Side-chain recognition between a minibinder and a bacterial glycoside hydrolase

The target is a bacterial glycoside hydrolase, an enzyme of the class that cleaves glycosidic bonds, and the sequence here may be one domain of it. Its site is built mostly of loops, which present aromatic, small polar and acidic side chains. The binder is a 74-residue miniprotein that meets these loops with its first helix, two strands and loops of its own.

Target sequence: MSSINFRVVDLFHLDTVNSFQQAANAGLWGVIHKATTGATGSDSAYASRRQPALDAGLLWGAYHFGSNADVTQQVDNFLTIAQPDANTLVALDFEPYSGDQMTLDQAQQFLELIEQQLGRKAVLYSGSLIKQDLGSTINSYFGSHRLWLADYSSSPSVQASWSTYWLWQYTDGSVDLTPNSIAGIPGDSSGNLDCNSFSGTLADLTSEWAS

Starting binder sequence: EFELFDDDDDYFVIEGEVRSRADLKALVARLRSIPGVTYSLSRYPSPDEKTLTFILDVTRGSRKRTFRFEFDLQ

Structure prediction before any mutation:
């Protein structure tokens, strides 16, 4: 495959953003921005970037970086900071890290509380951790959430609970797959940018975004 | 700086140092160019956003190697 359908960036406060309008003019369709970490952390750039991205015509989403802290406190932190409306994609970032890693049970509880509070399911962002924790098990609850797959391997794959991913993060700058840059958003201090592929049309992405 | 292993060997060895994300990017680009090699790269950011860890799994035939790299984000 010689081309990738780069449509969405995901960002946090260490990424530089010069102009969401330039990125939209260059073909970007959406932004998913870090809102929170754990029970108490908030991303310092989330609030100030939301309206400029919307003004540029971009779809706006918020993600929570999961930790081993109390799940109710994590949900409360996320919803307080992200303030999602009916058009806001919400996502759980389920990733490993030693000493502070969210468990599979906590991830399920987070997703259940989000669904209860918002009346819709979050998107699950994961890669190696969901594959590790579920192994070969088919889990219908996790599988009922759209998968935002982080997979920078030579051949991306999904865990058995899914038939395919909804959004594919194909690089964070560590793999030289193209496109890996876009006008207006240079990324972190080394030029690294989290790039995500969506294979449908803009109409598809828009209707599915916060469904 | 990298030194890649000869295709004739039973062992898969990557020589050199990876001290930065640019070095890791160069290594992955090199691995992509070698016939018979596949890889997977997993990213593990810290919750405090100060470090970023990568796990690189490399396969050639029946041989597998796993590498761990850790970088400061700032």
């Amino acid at each position: 495959m010689s081309s990738i359908n780069f449509r969405v960036v995901d960002l946090f406060h260490l990424d530089t953003v010069n102009s969401f309008q330039q990125a939209a003019n260059a073909g970007l369709w959406g932004v998913i921005h870090k809102a929170t970490t754990g029970a108490t952390g908030s991303d310092s750039a989330y609030a100030s970037r939301r309206q400029p991205a919307l003004d540029a015509g971009l779809l706006w989403g918020a993600y929570h970086f999961g930790s081993n802290a109390d799940v109710t406190q994590q949900v409360d932190n996320f919803l307080t900071i992200a303030q999602p409306d009916a058009n806001t994609l919400v996502a759980l970032d389920f990733e490993p890290y030693s000493g502070d890693q969210m468990t599979l049970d906590q991830a399920q509880q987070f997703l259940e509380l989000i669904e209860q509070q918002l009346g819709r399911k979050a998107v699950l962002y994961s890669g190696s951790l969901i594959k590790q924790d579920l192994g070969s098990t088919i889990n219908s609850y996790f599988g009922s959430h759209r998968l935002w797959l982080a997979d920078y391997s030579s051949s991306p794959s999904v865990q058995a609970s899914w038939s395919t991913y909804w959004l594919w993060q194909y690089t964070d700058g560590s793999v030289d797959l193209t496109p890996n840059s876009i006008a207006g958003i240079p990324g972190d201090s080394s030029g690294n940018l989290d790039c995500n592929s969506f294979s449908g049309t803009l109409a598809d992405l828009t209707s599915e975004w916060a469904s | 700086e990298f030194e890649l292993f000869d295709d004739d060997d039973d062992y898969f060895v990557i020589e050199g140092e990876v001290r930065s994300r640019a070095d890791l990017k160069a290594l992955v680009a090199r691995l992509r160019s070698i016939p018979g090699v596949t890889y997977s790269l997993s990213r593990y950011p810290s919750p405090d956003e100060k470090t970023l860890t990568f796990i690189l799994d490399v396969t050639r035939g029946s041989r597998k190697r796993t590498f761990r790299f850790e970088f400061d984000l700032q």

All structures and outcomes below are computed, and none has been confirmed by experiment. Each mutant is made from the running best, initially the starting design, and compared with it.

1. The edit F54->L lies in the binder's second strand, where the phenylalanine rests against target D172 and S174. Taken on its own, it appears in the prediction to disfavor binding strongly, and it is dropped. The mutant has no reliable modelled pose, so its contacts cannot be read. Leucine is still hydrophobic but lacks the flat ring, which suggests that shape and reach matter against this loop.

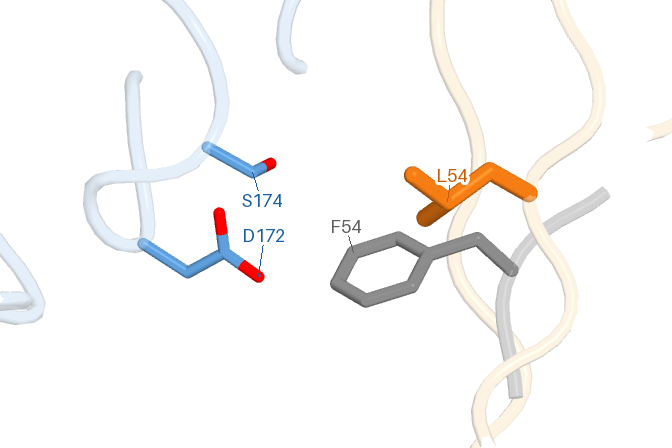
Binder edit F54->L beside target D172 and S174, with the old side chain in gray, the new one in orange and target residues in blue. The close-ups each come from a single predicted structure, whose polar contacts are dashed; only those that persist from model to model count as bonds in the text.

2. S40->D alters a first-strand serine that lies against target S153. Once it is made, the predicted interaction with the target is undermined, and the serine stays. No dependable placement of the binder emerges. Aspartate adds bulk and a negative charge near target D151, and either could be responsible.

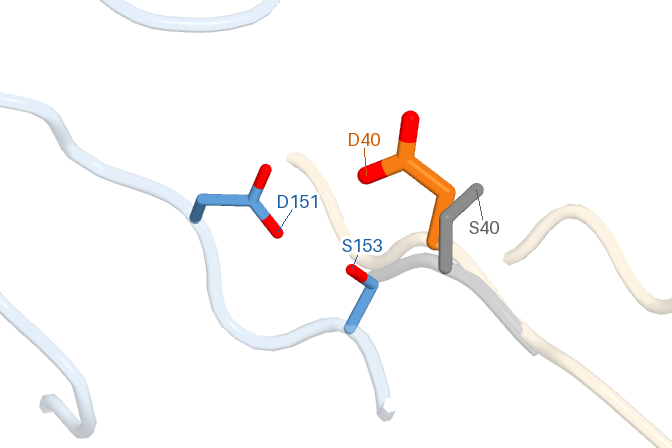
Binder edit S40->D with target D151 and S153.

3. F54->Y adds a hydroxyl to the ring that contacts target D172 and S174. Introduced into this binder, it is a predicted improvement for binding, and the mutant becomes the running best. Tyrosine keeps the packing and hydrogen bonds to D172, while binder R21 gives up its bonds to target D172 and S174. The likely advantage is that one well-placed side chain now supplies both a flat surface and a donor for the carboxylate.

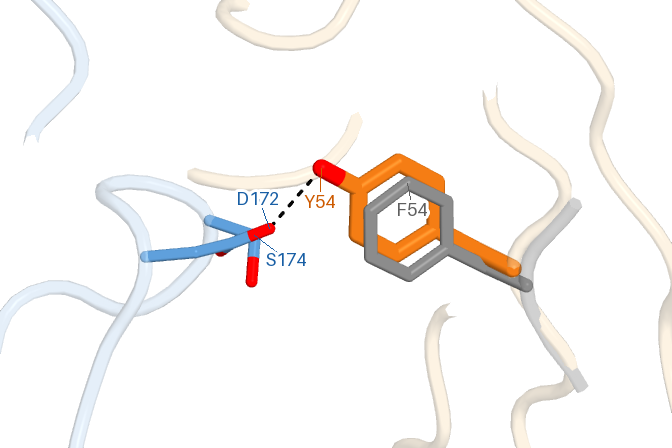
Binder edit F54->Y with target D172 and S174.

4. V28->H falls in the binder's first helix, at a valine that touches target V175. With it in place, computed binding is much weaker than for the running best, so valine is retained. The complex cannot be modelled with confidence. A larger, polar ring probably fits poorly where two small hydrophobic side chains meet.

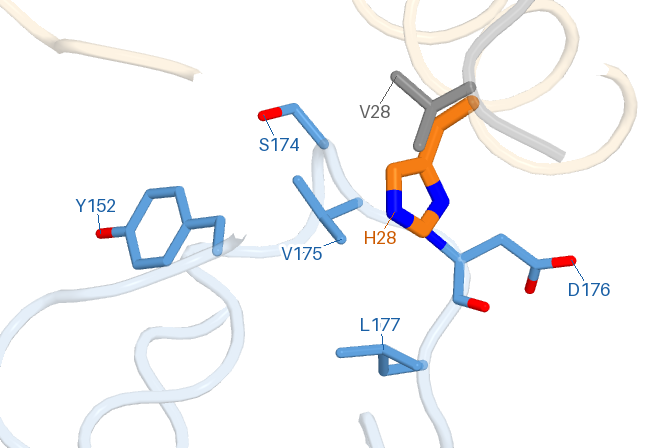
Binder edit V28->H near target Y152 and the loop from S174 to L177.

5. R43->I replaces a first-strand arginine that forms salt bridges with target D172 and D194. By itself, the edit is predicted to disfavor binding heavily and is discarded. No trustworthy pose is found. Isoleucine is short and uncharged, so it would presumably leave these carboxylates without their positive partner.

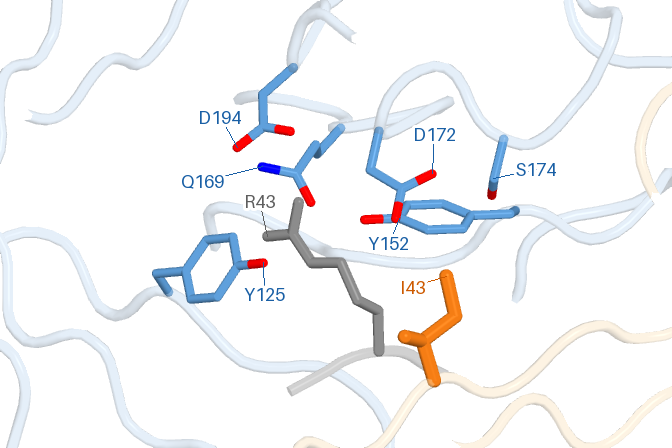
Binder edit R43->I with target Y125, Y152, D172 and D194.

6. L73->R sits near the binder's C-terminus, where the leucine touches target L14. After this edit the modelled interaction is strengthened, and R73 joins Y54 in the running best. The arginine lies against target F12, and binder L41 gains a backbone-to-backbone hydrogen bond with target Y152. A long side chain may suit the aromatic surface of F12, although the benefit could also come from better seating of the first strand.

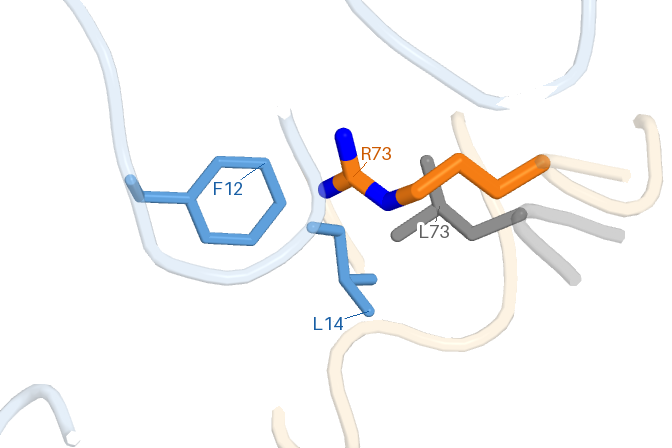
Binder edit L73->R with target F12 and L14.

7. R73->Y exchanges that arginine, resting on target F12, for an aromatic residue. In this binder it is a neutral change for predicted binding, and arginine remains. The tyrosine covers target F12 and L14, and its backbone hydrogen bonds to target S189 and S190. These added contacts bring no clear gain, but the tie suggests that a positive charge is not essential here.

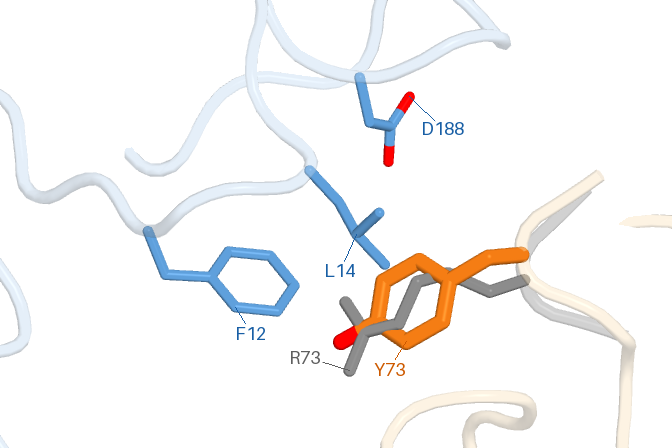
Binder edit R73->Y with target F12, L14 and D188.

8. R73->H puts a smaller ring in place of the same arginine on target F12. With histidine there, binding is predicted to be weaker than for the running best, which is unchanged. The histidine touches target F12, L14 and D188, and the backbone of binder P47 gains a hydrogen bond to target Y97, but binder Y39 loses its hold on target S154. Histidine, like leucine, is shorter than arginine or tyrosine, so reach may be what lets this position make contact without displacing the rest of the binder.

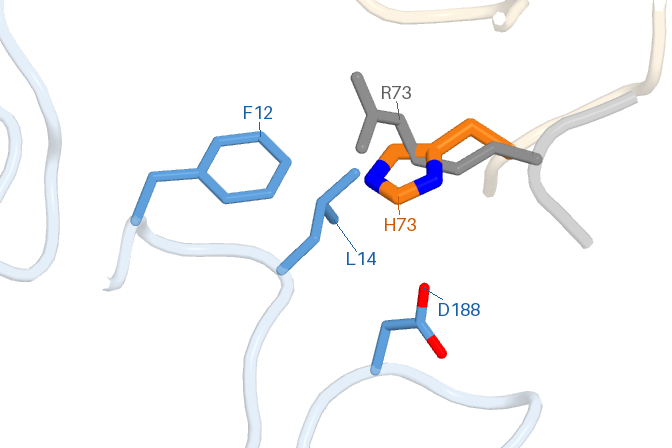
Binder edit R73->H with target F12, L14 and D188.

9. S40->Y changes the first-strand serine, which in the running best hydrogen bonds to target S153. Considered alone, it appears in the model to disfavor binding sharply, and it is not kept. The tyrosine touches target S128 and S153 and bonds to the S128 backbone, but the backbone link between binder L41 and target Y152 disappears. Together with the aspartate result, this suggests that position 40 must stay small for the strand to lie close.

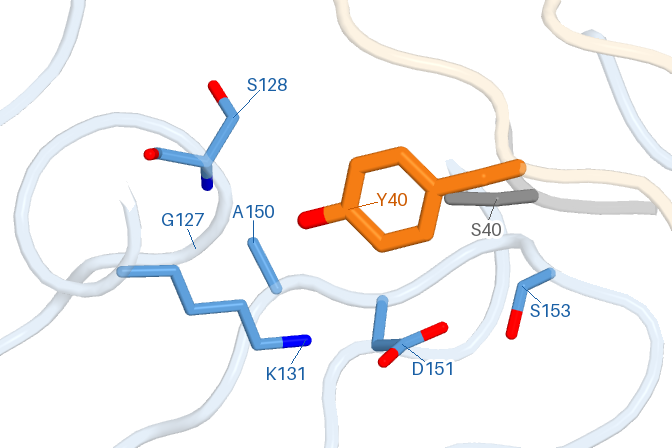
Binder edit S40->Y with target S128, K131, D151 and S153.

10. Y54->T replaces the tyrosine that packs against target D172 and S174 and hydrogen bonds to D172. Once it is made, the computed interaction is severely undermined, so tyrosine stays. The binder's position on the target becomes uncertain. Threonine has a hydroxyl but holds it close to the backbone; as with leucine, the missing ring is the probable cost.

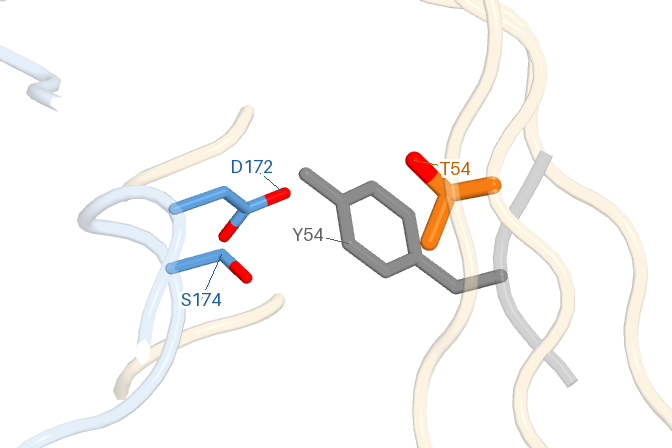
Binder edit Y54->T with target D172 and S174.

11. Q74->N shortens the binder's last residue, which only grazes target S189 and S190. The edit is a neutral change for predicted binding and is not carried forward. Asparagine makes the same marginal contact, while binder S40 gains a hydrogen bond to target D151 and binder Y39 loses one to target S154. A chain end so lightly engaged probably cannot distinguish between similar amides.

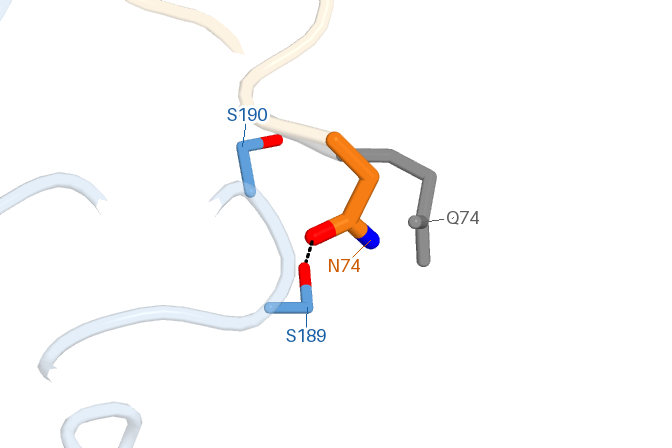
Binder edit Q74->N with target S189 and S190.

12. P47->F affects the loop after the binder's first strand, where the proline sits against target Y97 and S98. With phenylalanine in place, expected binding is weaker than for the running best, and proline is retained. The new ring touches target T37 and Y97, and its backbone bonds to Y97, but contact with S98 is gone. The contacts do not clearly explain the decline; proline may help by stiffening the loop.

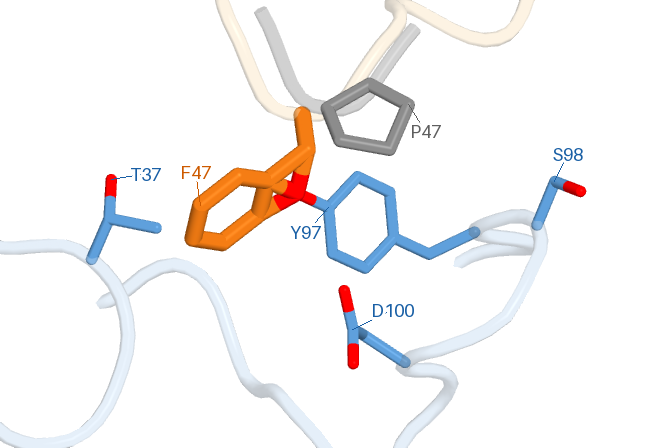
Binder edit P47->F with target T37, Y97, S98 and D100.

13. Y44->F removes the hydroxyl from a first-strand tyrosine that leans on target P96. Taken on its own, it appears binding-neutral in the prediction, and the running best keeps tyrosine. Phenylalanine meets P96 in the same way. Aromatic rings pack well against proline, so the ring probably provides what matters here.

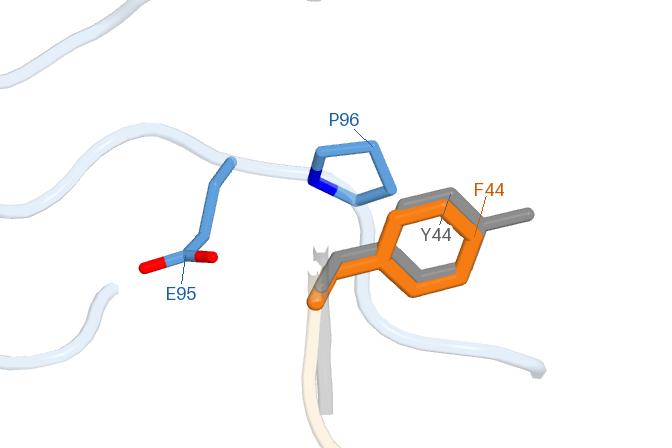
Binder edit Y44->F with target E95 and P96.

14. S42->D changes a first-strand serine that scarcely reaches target S128. Once it is made, the predicted interaction is strengthened, and this mutant becomes the running best. The aspartate fits against target G127, S128 and A150 and hydrogen bonds to both the backbone and side chain of S128. The backbone of binder L41 gains a bond to target D151, that of binder Y39 trades target S154 for S153, and binder R21 leaves target D188 and N192. S128 lies in a helix, and its hydroxyl and backbone amide are natural donors for a carboxylate, which likely anchors the middle of the strand.

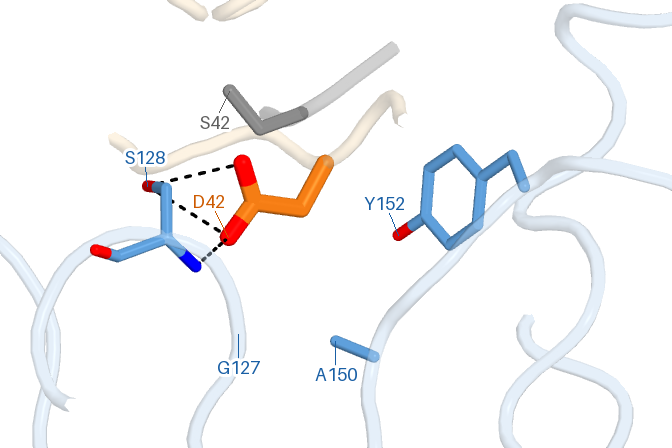
Binder edit S42->D with target G127, S128, A150 and Y152.

15. E49->T replaces a loop glutamate that lies on target F12 and forms a salt bridge with target K34. Introduced into this binder, it is a major setback for computed binding and is dropped. Threonine touches target Y97 instead. Binder Y39 and L41 lose their backbone bonds to target S153 and D151, while binder R21 returns to target D172 and D188. Losing the long acidic side chain seems to release an anchor and let the binder shift.

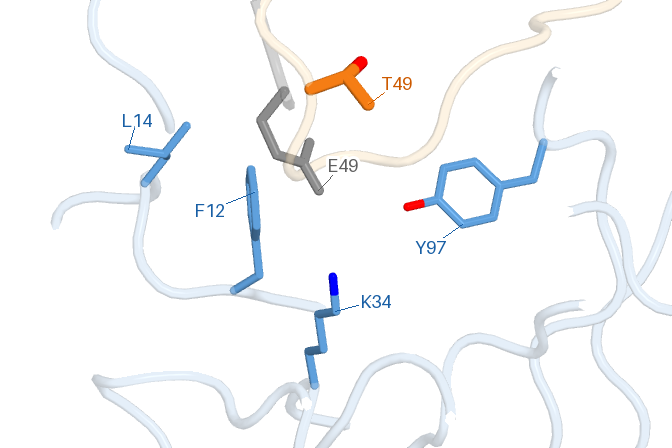
Binder edit E49->T with target F12, L14, K34 and Y97.

16. R43->K alters the arginine that now lies against target Y152 and D172 and pairs with target D172 and D194. With lysine in place, predicted binding is about the same as for the running best, so arginine stays. Lysine reproduces the packing and the salt bridges. Set beside the isoleucine result, this implies that the position needs a long, positively charged side chain, and that either kind will serve.

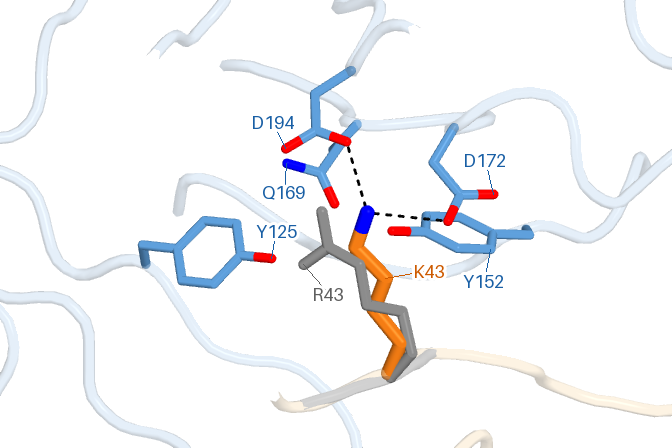
Binder edit R43->K with target Y125, Y152, D172 and D194.

17. D57->T lies in the binder's second strand, at a residue with no consistent contact with the target. Taken on its own, it appears in the prediction to disfavor binding strongly, and aspartate is kept. Threonine makes no lasting contact either, yet binder Y39 and L41 lose backbone bonds to the target's D151 to S153 segment, and binder R21 again pairs with target D172 and D188. Local contacts do not explain this, though an indirect effect on the binder's shape is possible.

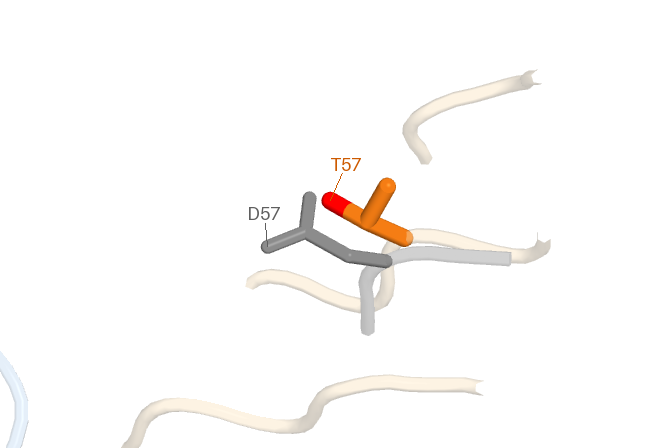
Binder edit D57->T, with the old binder laid onto the new pose and no target residue close enough to be drawn.

The best design overall is mutant 14, which carries S42->D + F54->Y + L73->R. It is predicted to bind far better than the starting design, and its interface is modelled with confidence.

Final binder sequence: EFELFDDDDDYFVIEGEVRSRADLKALVARLRSIPGVTYSLDRYPSPDEKTLTYILDVTRGSRKRTFRFEFDRQ

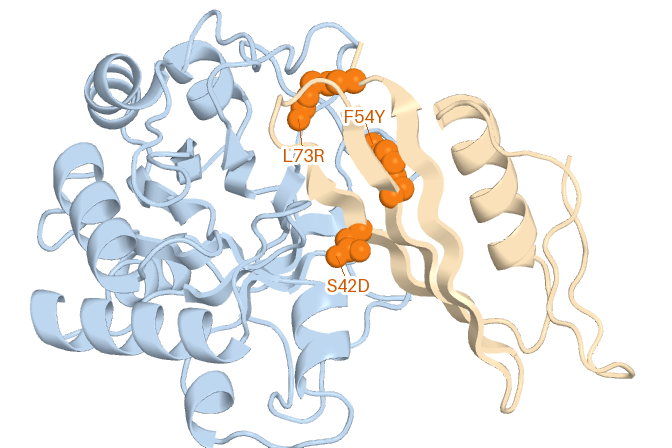
The whole final complex, with the target in pale blue, the binder in pale orange and side chains that differ from the start as orange spheres.

For this target, the predictions favor a binder strand whose backbone, at Y39 and L41, hydrogen bonds along target D151 to S153. A small serine at binder position 40 appears to permit that approach, and aspartate at 42 secures the strand to target S128. The target's acidic D172 and D194 call for arginine or lysine at binder position 43, and D172 also accepts a hydrogen bond from a tyrosine at 54. Target K34 is well matched by glutamate at binder position 49.

Around these polar anchors, the predictions favor valine at binder position 28 against target V175, either aromatic ring tried at 44 against target P96, proline at 47 against target Y97, and arginine or tyrosine at 73 over target F12 and L14. They disfavor added bulk at 28, 40 and 47, loss of the ring at 54, short neutral side chains at 43 and 49, and histidine at 73. Extra contacts do not ensure stronger predicted binding when the strand's backbone bonds are lost, and even binder D57, away from the target, is best left in place.